What would a surface like this one ask of an antibody? The target is the UBN2 domain-containing protein from Dorcoceras hygrometricum, and the site is mostly helical. Oily side chains sit there among lysines, arginines, aspartates and glutamates. A binder has to cover the greasy patches without burying a charge that has no partner, and it has to answer the charged groups with polar or oppositely charged ones.

Target sequence: MFSKIQTCTIAREIWEKLTQICEGNEETKENKVIVALRKFELIKMKPEETMTEFDERFSSLVIELARLNKTYRNRELDLKVMQALPKE

The binder is an antibody Fv, with a heavy chain (HC) and a light chain (LC), each numbered sequentially from its first residue. Every structure and every binding effect described here is inferred by computation; none has been observed in an experiment.

Starting HC and LC: VH: QVHLQQSGAELLRPGTSVKMSCKASGYTNPYAYMGWTKQRPGHGLEWIGDIYPDTGSINYNEKFKGKATLTADKSSSTAYMQFSSLTSEDSAIYYCARYSVRLFSQRLDYYWGQGTSVTVSS VL: DIILTQDELSNPVTSGESVSISCRSSKSLLNLFGINLLNWFLQRPGQSPQLLIYLASNRDSGVSDRFSGSGSGTDFTLEISRVKAEDVGVYYCQQILSSPPTFGGGTKLEIK

The predicted pose of the binder on its target:
Amino acid sequence: MFSKIQTCTIAREIWEKLTQICEGNEETKENKVIVALRKFELIKMKPEETMTEFDERFSSLVIELARLNKTYRNRELDLKVMQALPKE
Amino acid sequence: QVHLQQSGAELLRPGTSVKMSCKASGYTNPYAYMGWTKQRPGHGLEWIGDIYPDTGSINYNEKFKGKATLTADKSSSTAYMQFSSLTSEDSAIYYCARYSVRLFSQRLDYYWGQGTSVTVSS
Amino acid sequence: DIILTQDELSNPVTSGESVSISCRSSKSLLNLFGINLLNWFLQRPGQSPQLLIYLASNRDSGVSDRFSGSGSGTDFTLEISRVKAEDVGVYYCQQILSSPPTFGGGTKLEIK
């Protein structure tokens, strides 16, 4: 099972890869992007959650970010994403 | 073991609306999507959109925005698709599918319903 | 939108032979994690589609080992060894890398 430290490391690796693909313009997507980033900042394995359940939940969040066209040219969004990286 | 049961065939007149359903049973991943795909004879498979029941997030193929409306009822594990302003080009088989990806284990689950036949005739 | 191109088989296949079905993508289907987001489905006559191969090369549960998927990036292949009557139908590739997910036009397999 993943520890909180391992979970944070994996989230950071995923996050770094996501920032490499942020491109494009869709103003109507900005609120959805902010909500998705906030979920990414807070994602941690829940107390009663199995690794399979976490994999499913985390993977769906990554897919949601990808579907928002990953076009984070907005510096504020990039900064928020960097703040979600595990320094804990 | 996941089973998707779709609503029955529909015969409709042009200009009307139809709402079809897709009920999931068996073990289901709460983080799976419920998607809809159109198949006309000779036209292959065309994705309409999906709904992510966990957040209610909906993604439409641009071609079907304004035409299709997706909803879901988590308590009954049922998704719905409504088509408006029906024309003969809407005559097709409509499939629901439930799918999810697990990136750490590199797995995909992808299950199809049996399809709902829609016929639009004058 | 990502376009998937599937070639037609020129002739019905003899039972017992092997066949290769191609799928070419207008854009690489490798995601950030090195995973090819391409799936293969079989639709037998009168039935809904059925998942065969997921993520380019993984057989779904219960799928015969006569089916194998290969390829990466933009070029993918589905191989069917010792073709049987039950393999008759239309084979579709699908990409799930970007929205909208798209399907190839399908490759019809018929047996002599």
């Amino acid at each position: 099972m993943f520890s909180k430290i391992q979970t944070c490391t994996i989230a950071r690796e995923i996050w770094e890869k996501l920032t490499q693909i942020c491109e494009g313009n869709e103003e109507t997507k900005e609120n959805k992007v902010i909500v998705a980033l906030r979920k990414f900042e807070l994602i941690k394995m829940k107390p009663e959650e199995t690794m399979t359940e976490f994999d499913e939940r985390f993977s769906s969040l990554v897919i949601e970010l990808a579907r928002l066209n990953k076009t984070y040219r907005n510096r504020e969004l990039d900064l928020k994403v960097m703040q979600a990286l595990p320094k804990e | 073991q996941v089973h998707l049961q779709q609503s029955g065939a529909e015969l409709l007149r042009p200009g009307t609306s139809v709402k079809m359903s897709c009920k999931a049973s068996g073990y289901t991943n709460p983080y799976a999507y419920m998607g809809w795909t159109k198949q006309r004879p000779g036209h292959g498979l065309e994705w309409i959109g999906d709904i992510y029941p966990d957040t209610g997030s909906i993604n439409y193929n641009e071609k079907f925005k304004g035409k299709a409306t997706l909803t879901a009822d988590k308590s009954s594990s049922t998704a719905y698709m409504q088509f408006s302003s029906l024309t003969s080009e809407d005559s097709a088989i409509y499939y629901c599918a439930r799918y999810s990806v697990r990136l750490f284990s590199q797995r995909l689950d992808y299950y199809w319903g049996q399809g709902t036949s829609v016929t639009v005739s004058s | 939108d990502i376009i998937l191109t599937q070639d037609e088989l020129s002739n019905p296949v003899t039972s017992g032979e092997s066949v290769s079905i191609s799928c070419r993508s207008s854009k690489s289907l490798l995601n950030l994690f090195g995973i090819n987001l391409l799936n293969w489905f079989l639709q037998r006559p009168g039935q809904s589609p059925q998942l065969l191969i997921y993520l380019a090369s993984n057989r779904d549960s219960g799928v015969s080992d006569r089916f194998s998927g290969s390829g990466s990036g933009t070029d993918f292949t589905l191989e069917i060894s010792r073709v049987k009557a039950e393999d008759v139908g239309v084979y579709y590739c699908q990409q799930i890398l970007s929205s909208p997910p798209t399907f190839g036009g399908g490759t019809k397999l018929e047996i002599k």

How does this design sit on the target at the outset? The model gives no dependable answer, so early contacts are uncertain. Each variant below alters the current lead, and replaces it only if binding is predicted to improve.

### LC Phe33 to leucine

What verdict would you give leucine in place of LC Phe33 for binding the target?

Neutral; predicted binding is flat, and the current lead stays. Position 33 is in CDR-L1. The change swaps an aromatic side chain for a smaller, still oily one. Neither version is placed reliably against the target, so the contacts can't say why the two come out alike.

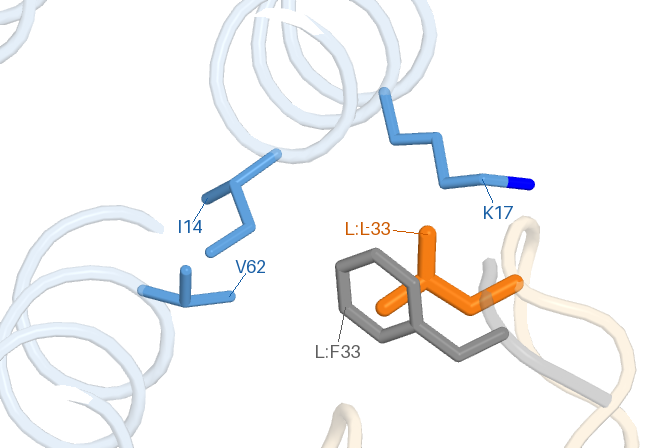
Close-up of leucine in place of LC Phe33, with the old side chain gray, the new one orange and target residues Ile14, Lys17 and Val62 blue. Only one of the repeated predictions is pictured each time, with dashes for its possible hydrogen bonds; only those that persist from model to model count as bonds in the text.

### HC Ser105 to glycine

Predict the consequence of glycine in place of HC Ser105 for target engagement.

Probably weaker engagement, by the model's reckoning, so Ser105 stays. This residue is in CDR-H3. Glycine removes the small polar side chain altogether, which may cost the loop a useful hydrogen-bonding group. That is only an inference, because the pose is unreliable both before and after the change.

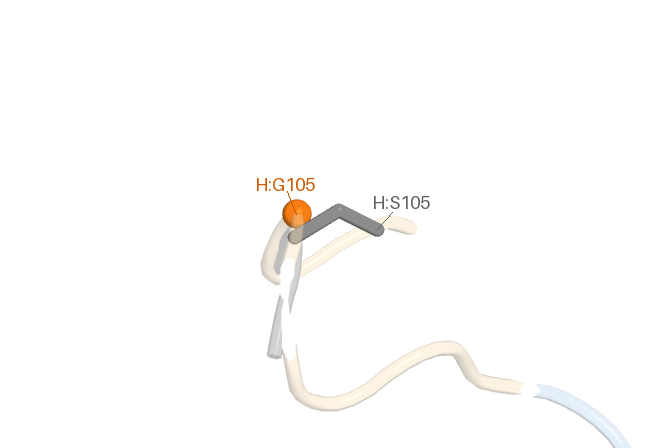
Close-up of glycine in place of HC Ser105, with the old binder laid onto the new pose and no target residue close enough to be drawn.

### LC Asn31 to leucine

Does leucine in place of LC Asn31 help or hurt?

It helps, according to the prediction, and the variant becomes the current lead. Asn31, in CDR-L1, has no reliably placed contact. Leu31 lightly meets target Val62 and Ile63. An oily side chain plausibly suits these two oily neighbors better than a polar amide does, though so light a contact may not be the whole story.

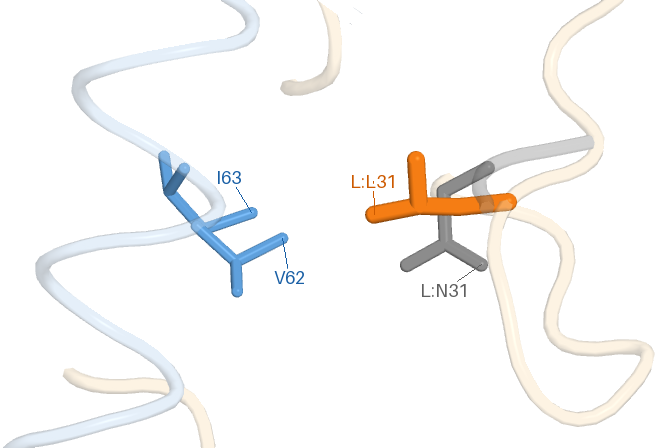
Close-up of leucine in place of LC Asn31, with the old binder laid onto the new pose and target residues Val62 and Ile63 shown.

### LC Phe33 to asparagine

What's the likely effect of asparagine in place of LC Phe33?

Likely no real change in predicted binding; Phe33 is kept for now. In the current lead, Phe33 only grazes target Asn74 and Asp78. With Asn33, the residue's backbone hydrogen-bonds to Asn74. Elsewhere HC Asn29 now rests against target Glu56, and HC Tyr52 hydrogen-bonds to Ser60. These apparent gains don't lift the prediction, and the contacts don't show why.

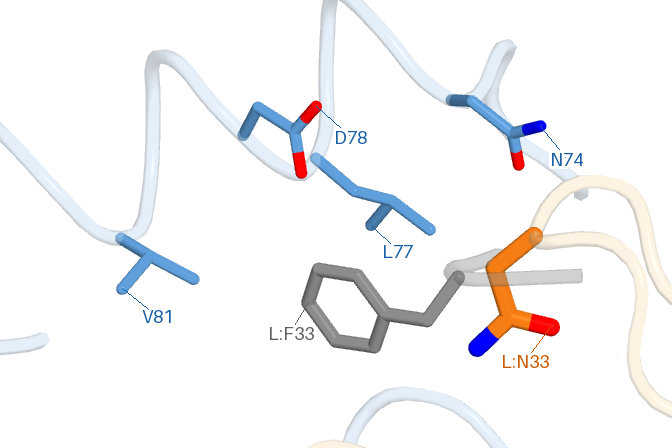
Close-up of asparagine in place of LC Phe33, with target residues Asn74, Leu77, Asp78 and Val81 shown.

### HC Ser105 to glutamine

What verdict would you give glutamine in place of HC Ser105 for binding the target?

Neutral; binding is predicted to stay flat, and serine remains. Ser105 hydrogen-bonds to target Asp55 through both its backbone and its side chain. Gln105 keeps the backbone bond, but its side chain bonds to Thr52 instead. LC Leu37 also loses its contact with Ile63. One polar partner may simply stand in for another here.

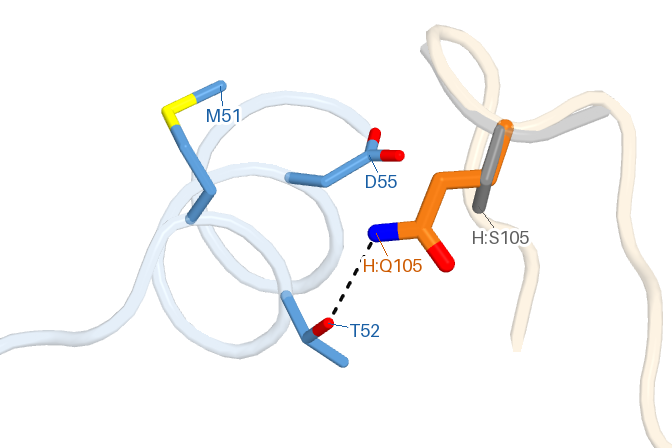
Close-up of glutamine in place of HC Ser105, with target residues Met51, Thr52 and Asp55 shown.

### HC Arg102 to lysine

Predict the consequence of lysine in place of HC Arg102 for target engagement.

Probably no change in engagement, the model suggests, and arginine stays. Arg102, in CDR-H3, lies against target Thr52, Asp55 and Glu56 and forms a salt bridge with Glu56. Lys102 still touches Asp55 and Glu56, but the salt bridge and the Thr52 contact are gone. HC Asn29 gains contact with Glu56, and HC Tyr52 a hydrogen bond to Ser60. Keeping a positive charge beside two acidic residues may be what makes the swap tolerable.

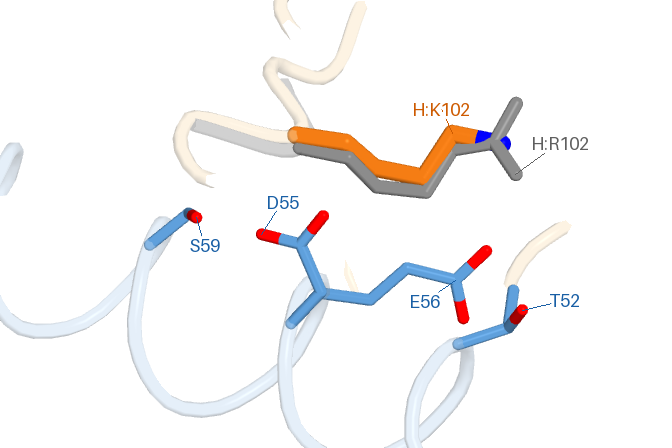
Close-up of lysine in place of HC Arg102, with target residues Thr52, Asp55, Glu56 and Ser59 shown.

### HC Ser105 to histidine

Does histidine in place of HC Ser105 help or hurt?

Neither, as far as the prediction can tell, so Ser105 is retained. His105 preserves both hydrogen bonds to target Asp55, from backbone and side chain, and adds contact with that residue. HC Asn29 reaches Glu56, while HC Tyr52 bonds to the backbone of Leu61 and touches Glu64. Against that, HC Arg102 loses its salt bridge with Glu56. The larger side chain is accommodated, perhaps because it is still polar.

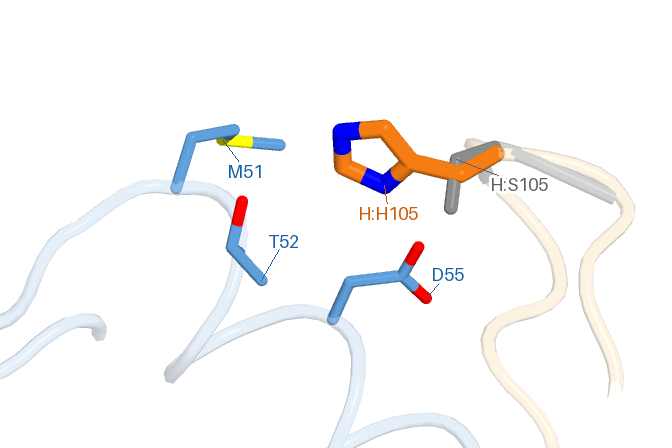
Close-up of histidine in place of HC Ser105, with target residues Met51, Thr52 and Asp55 shown.

### HC Phe104 to glycine

What's the likely effect of glycine in place of HC Phe104?

Likely a loss in binding, on the model's evidence; Phe104 stays. In CDR-H3, Phe104 sits among target Met51, Phe54, Asp55, Phe58 and Val81, and its backbone hydrogen-bonds to Asp55. With Gly104 there is no longer a dependable pose. Glycine has no side chain to fill this largely oily pocket, which is a reasonable explanation for the loss.

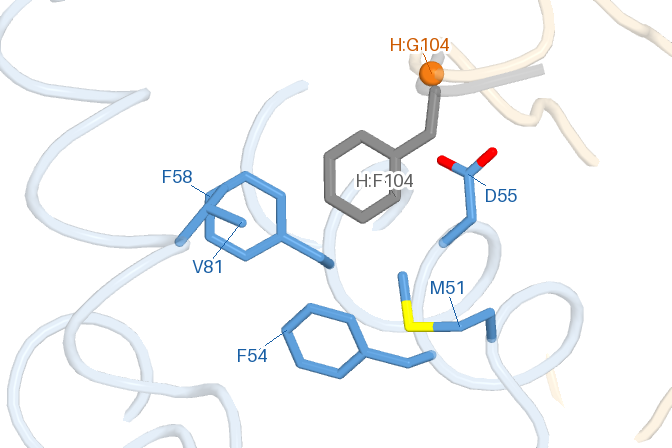
Close-up of glycine in place of HC Phe104, with target residues Met51, Phe54, Asp55, Phe58 and Val81 shown.

### HC Phe104 to leucine

What verdict would you give leucine in place of HC Phe104 for binding the target?

Favourable; predicted binding goes up, and the variant becomes the current lead. Leu104 keeps the contacts with target Phe54, Asp55, Phe58 and Val81, along with the backbone hydrogen bond to Asp55. Only Met51 is lost. Leucine is oily enough for the pocket, but the contact list alone doesn't explain why it should beat phenylalanine.

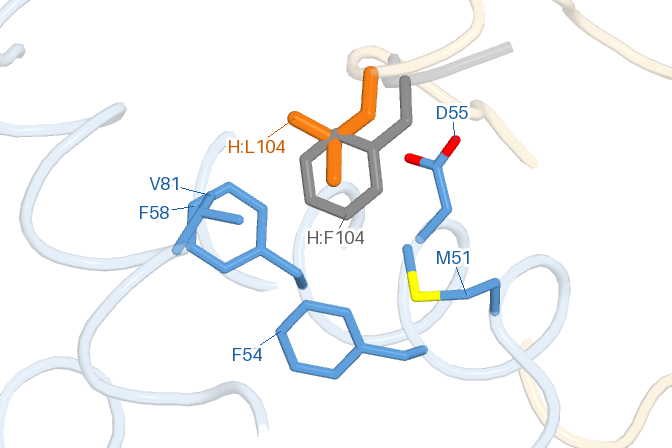
Close-up of leucine in place of HC Phe104, with target residues Met51, Phe54, Asp55, Phe58 and Val81 shown.

### HC Tyr52 to valine with HC Leu103 to proline

Predict the consequence of valine in place of HC Tyr52, together with proline in place of HC Leu103, for target engagement.

Probably weaker engagement, in the model's view, and neither change is kept. Tyr52, in CDR-H2, lies against target Ser60; Val52 has no lasting contact. Leu103, in CDR-H3, touches Ser59 and Val62, and its backbone hydrogen-bonds to Asp55 and Ser59. Pro103 touches Ser59 and Ile63 without those bonds. Nearby, HC Tyr31 moves from Glu53 to Ser60, HC Tyr33 gains Arg67, and HC Arg102 trades its salt bridge with Glu56 for contact with Ser59. HC Asn29 loses its hydrogen bond to Glu56. Lost hydrogen bonding may contribute, but the pair can't be separated into individual effects.

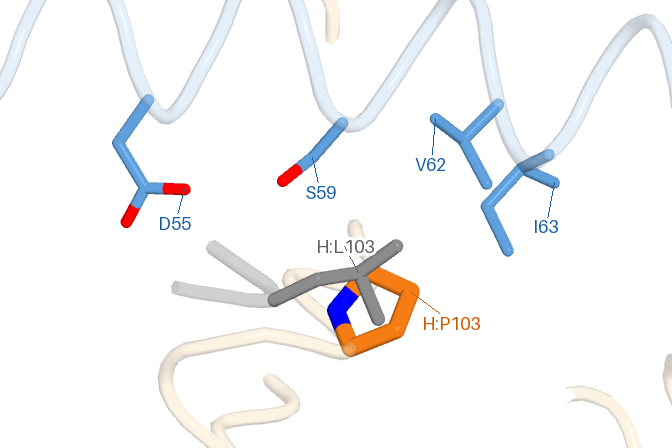
Close-up of proline in place of HC Leu103, with target residues Asp55, Ser59, Val62 and Ile63 shown.

### LC Leu97 to tryptophan

Does tryptophan in place of LC Leu97 help or hurt?

It hurts, the prediction says, so leucine stays. Leu97, in CDR-L3, joins target Arg67 through a hydrogen bond between the two backbones. Trp97 loses that bond and lies against Thr71 instead. Tryptophan's much greater bulk may disturb the closer backbone arrangement.

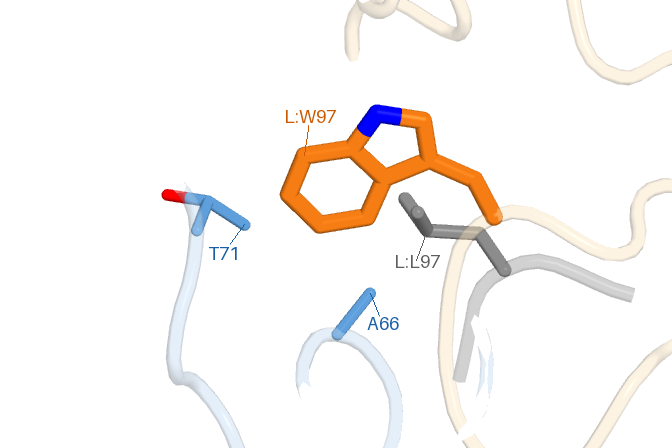
Close-up of tryptophan in place of LC Leu97, with target residues Ala66 and Thr71 shown.

### HC Leu104 to lysine

What's the likely effect of lysine in place of HC Leu104?

Likely a large loss in binding, by prediction; Leu104 stays. The leucine's contacts with target Phe54, Asp55, Phe58 and Val81, and its backbone bond to Asp55, can no longer be placed with any confidence. Putting a charge among oily side chains is costly, and the one acidic neighbor, Asp55, evidently doesn't make up for it in the model.

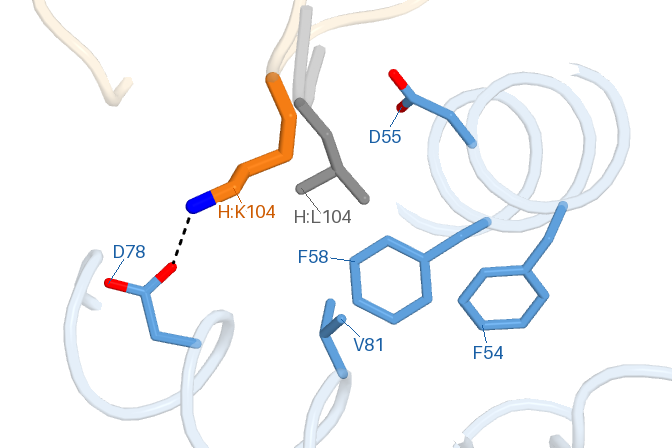
Close-up of lysine in place of HC Leu104, with target residues Phe54, Asp55, Phe58, Asp78 and Val81 shown.

### LC Leu32 to phenylalanine with LC Phe33 to asparagine

What verdict would you give phenylalanine in place of LC Leu32, together with asparagine in place of LC Phe33, for binding the target?

Favourable; binding is predicted to go up, and both changes enter the current lead. Leu32 touches target Leu77, and Phe32 covers Asn74 as well. At position 33 the backbone bond to Asn74 persists, while the new asparagine side chain adds its own hydrogen bond and contact there. Asn33 alone was neutral in an earlier lead, so Phe32 or the combination may matter more, but Phe32 has not been tried by itself.

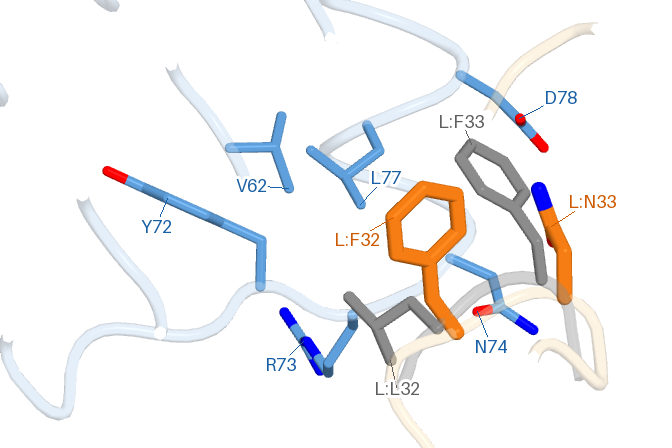
Close-up of phenylalanine in place of LC Leu32 and asparagine in place of LC Phe33, with target residues Val62, Tyr72, Arg73, Asn74, Leu77 and Asp78 shown.

### HC Asp54 to tyrosine

Predict the consequence of tyrosine in place of HC Asp54 for target engagement.

Probably stronger engagement, the model indicates, and the variant becomes the current lead. Asp54, in CDR-H2, has no lasting contact. Tyr54 lies against target Lys39, Arg57 and Leu61 and hydrogen-bonds to Arg57. HC Tyr33 gains Arg67, and HC Tyr52 bonds to the backbones of Ser60 and Leu61. In exchange, HC Asn29 loses its bond to Glu56, and HC Tyr31 loses Glu49 and Glu53. Tyrosine's mix of aromatic surface and polar hydroxyl plausibly suits this mixed neighborhood.

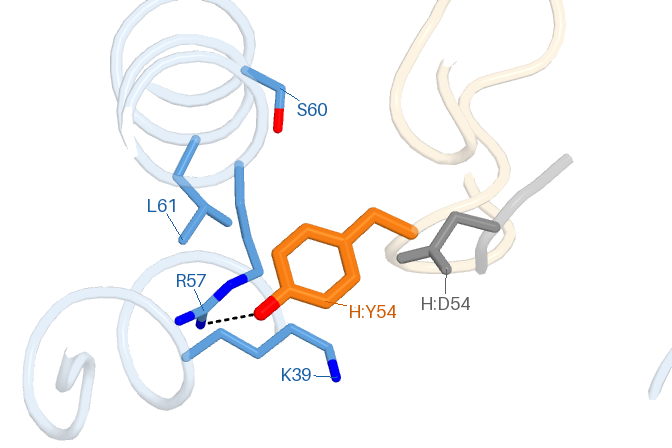
Close-up of tyrosine in place of HC Asp54, with the old binder laid onto the new pose and target residues Lys39, Arg57, Ser60 and Leu61 shown.

### HC Tyr54 to leucine

Does leucine in place of HC Tyr54 help or hurt?

It hurts, on the computed ranking, so Tyr54 stays. Leu54 keeps none of the tyrosine's contacts with target Lys39, Arg57 and Leu61. HC Tyr33 also loses Glu64 and Arg67, and HC Tyr52 its bond to the backbone of Ser60, although HC Asn29 regains a hydrogen bond to Glu56. Oiliness alone seems insufficient here; leucine can't supply a side-chain hydrogen bond.

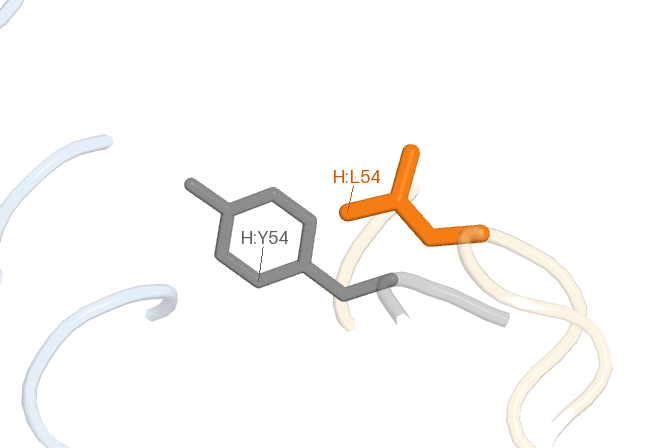
Close-up of leucine in place of HC Tyr54, with the old binder laid onto the new pose and no target residue close enough to be drawn.

### What this target wants

Which design leads at the end? It is the one carrying HC Leu104 and Tyr54 with LC Leu31, Phe32 and Asn33. It is predicted to bind far better than the start, and its modelled interface is now confident.

Final HC and LC: VH: QVHLQQSGAELLRPGTSVKMSCKASGYTNPYAYMGWTKQRPGHGLEWIGDIYPYTGSINYNEKFKGKATLTADKSSSTAYMQFSSLTSEDSAIYYCARYSVRLLSQRLDYYWGQGTSVTVSS VL: DIILTQDELSNPVTSGESVSISCRSSKSLLLFNGINLLNWFLQRPGQSPQLLIYLASNRDSGVSDRFSGSGSGTDFTLEISRVKAEDVGVYYCQQILSSPPTFGGGTKLEIK

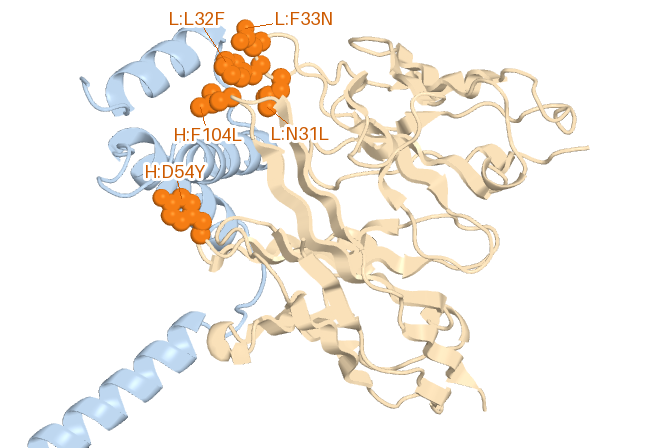
The whole final complex, with the target pale blue, the binder pale orange and the side chains that differ from the start shown as orange spheres.

What do the predictions favor in a binder for this site? At HC 104, an oily side chain for the pocket around target Phe54, Phe58 and Val81: leucine over phenylalanine, and neither glycine nor lysine. At HC 54, tyrosine, which meets Lys39, Arg57 and Leu61 where aspartate and leucine find no lasting hold. At HC 105, a polar side chain near Asp55; serine, glutamine and histidine rank alike, while glycine ranks lower. At HC 102, a positive charge facing Asp55 and Glu56, as arginine or lysine.

And the light chain? Leucine is favored over asparagine at 31 and over tryptophan at 97. Position 33 looks tolerant, and the gain from Phe32 with Asn33 belongs to the pair. The losses at HC 52 and 103 are likewise shared, so keeping Tyr52 and Leu103 is the cautious choice. In the final model HC Asp50 also forms a salt bridge with target Arg67, and HC Ser57, Ile58 and Asn59 engage Lys32, but no variant tests these positions.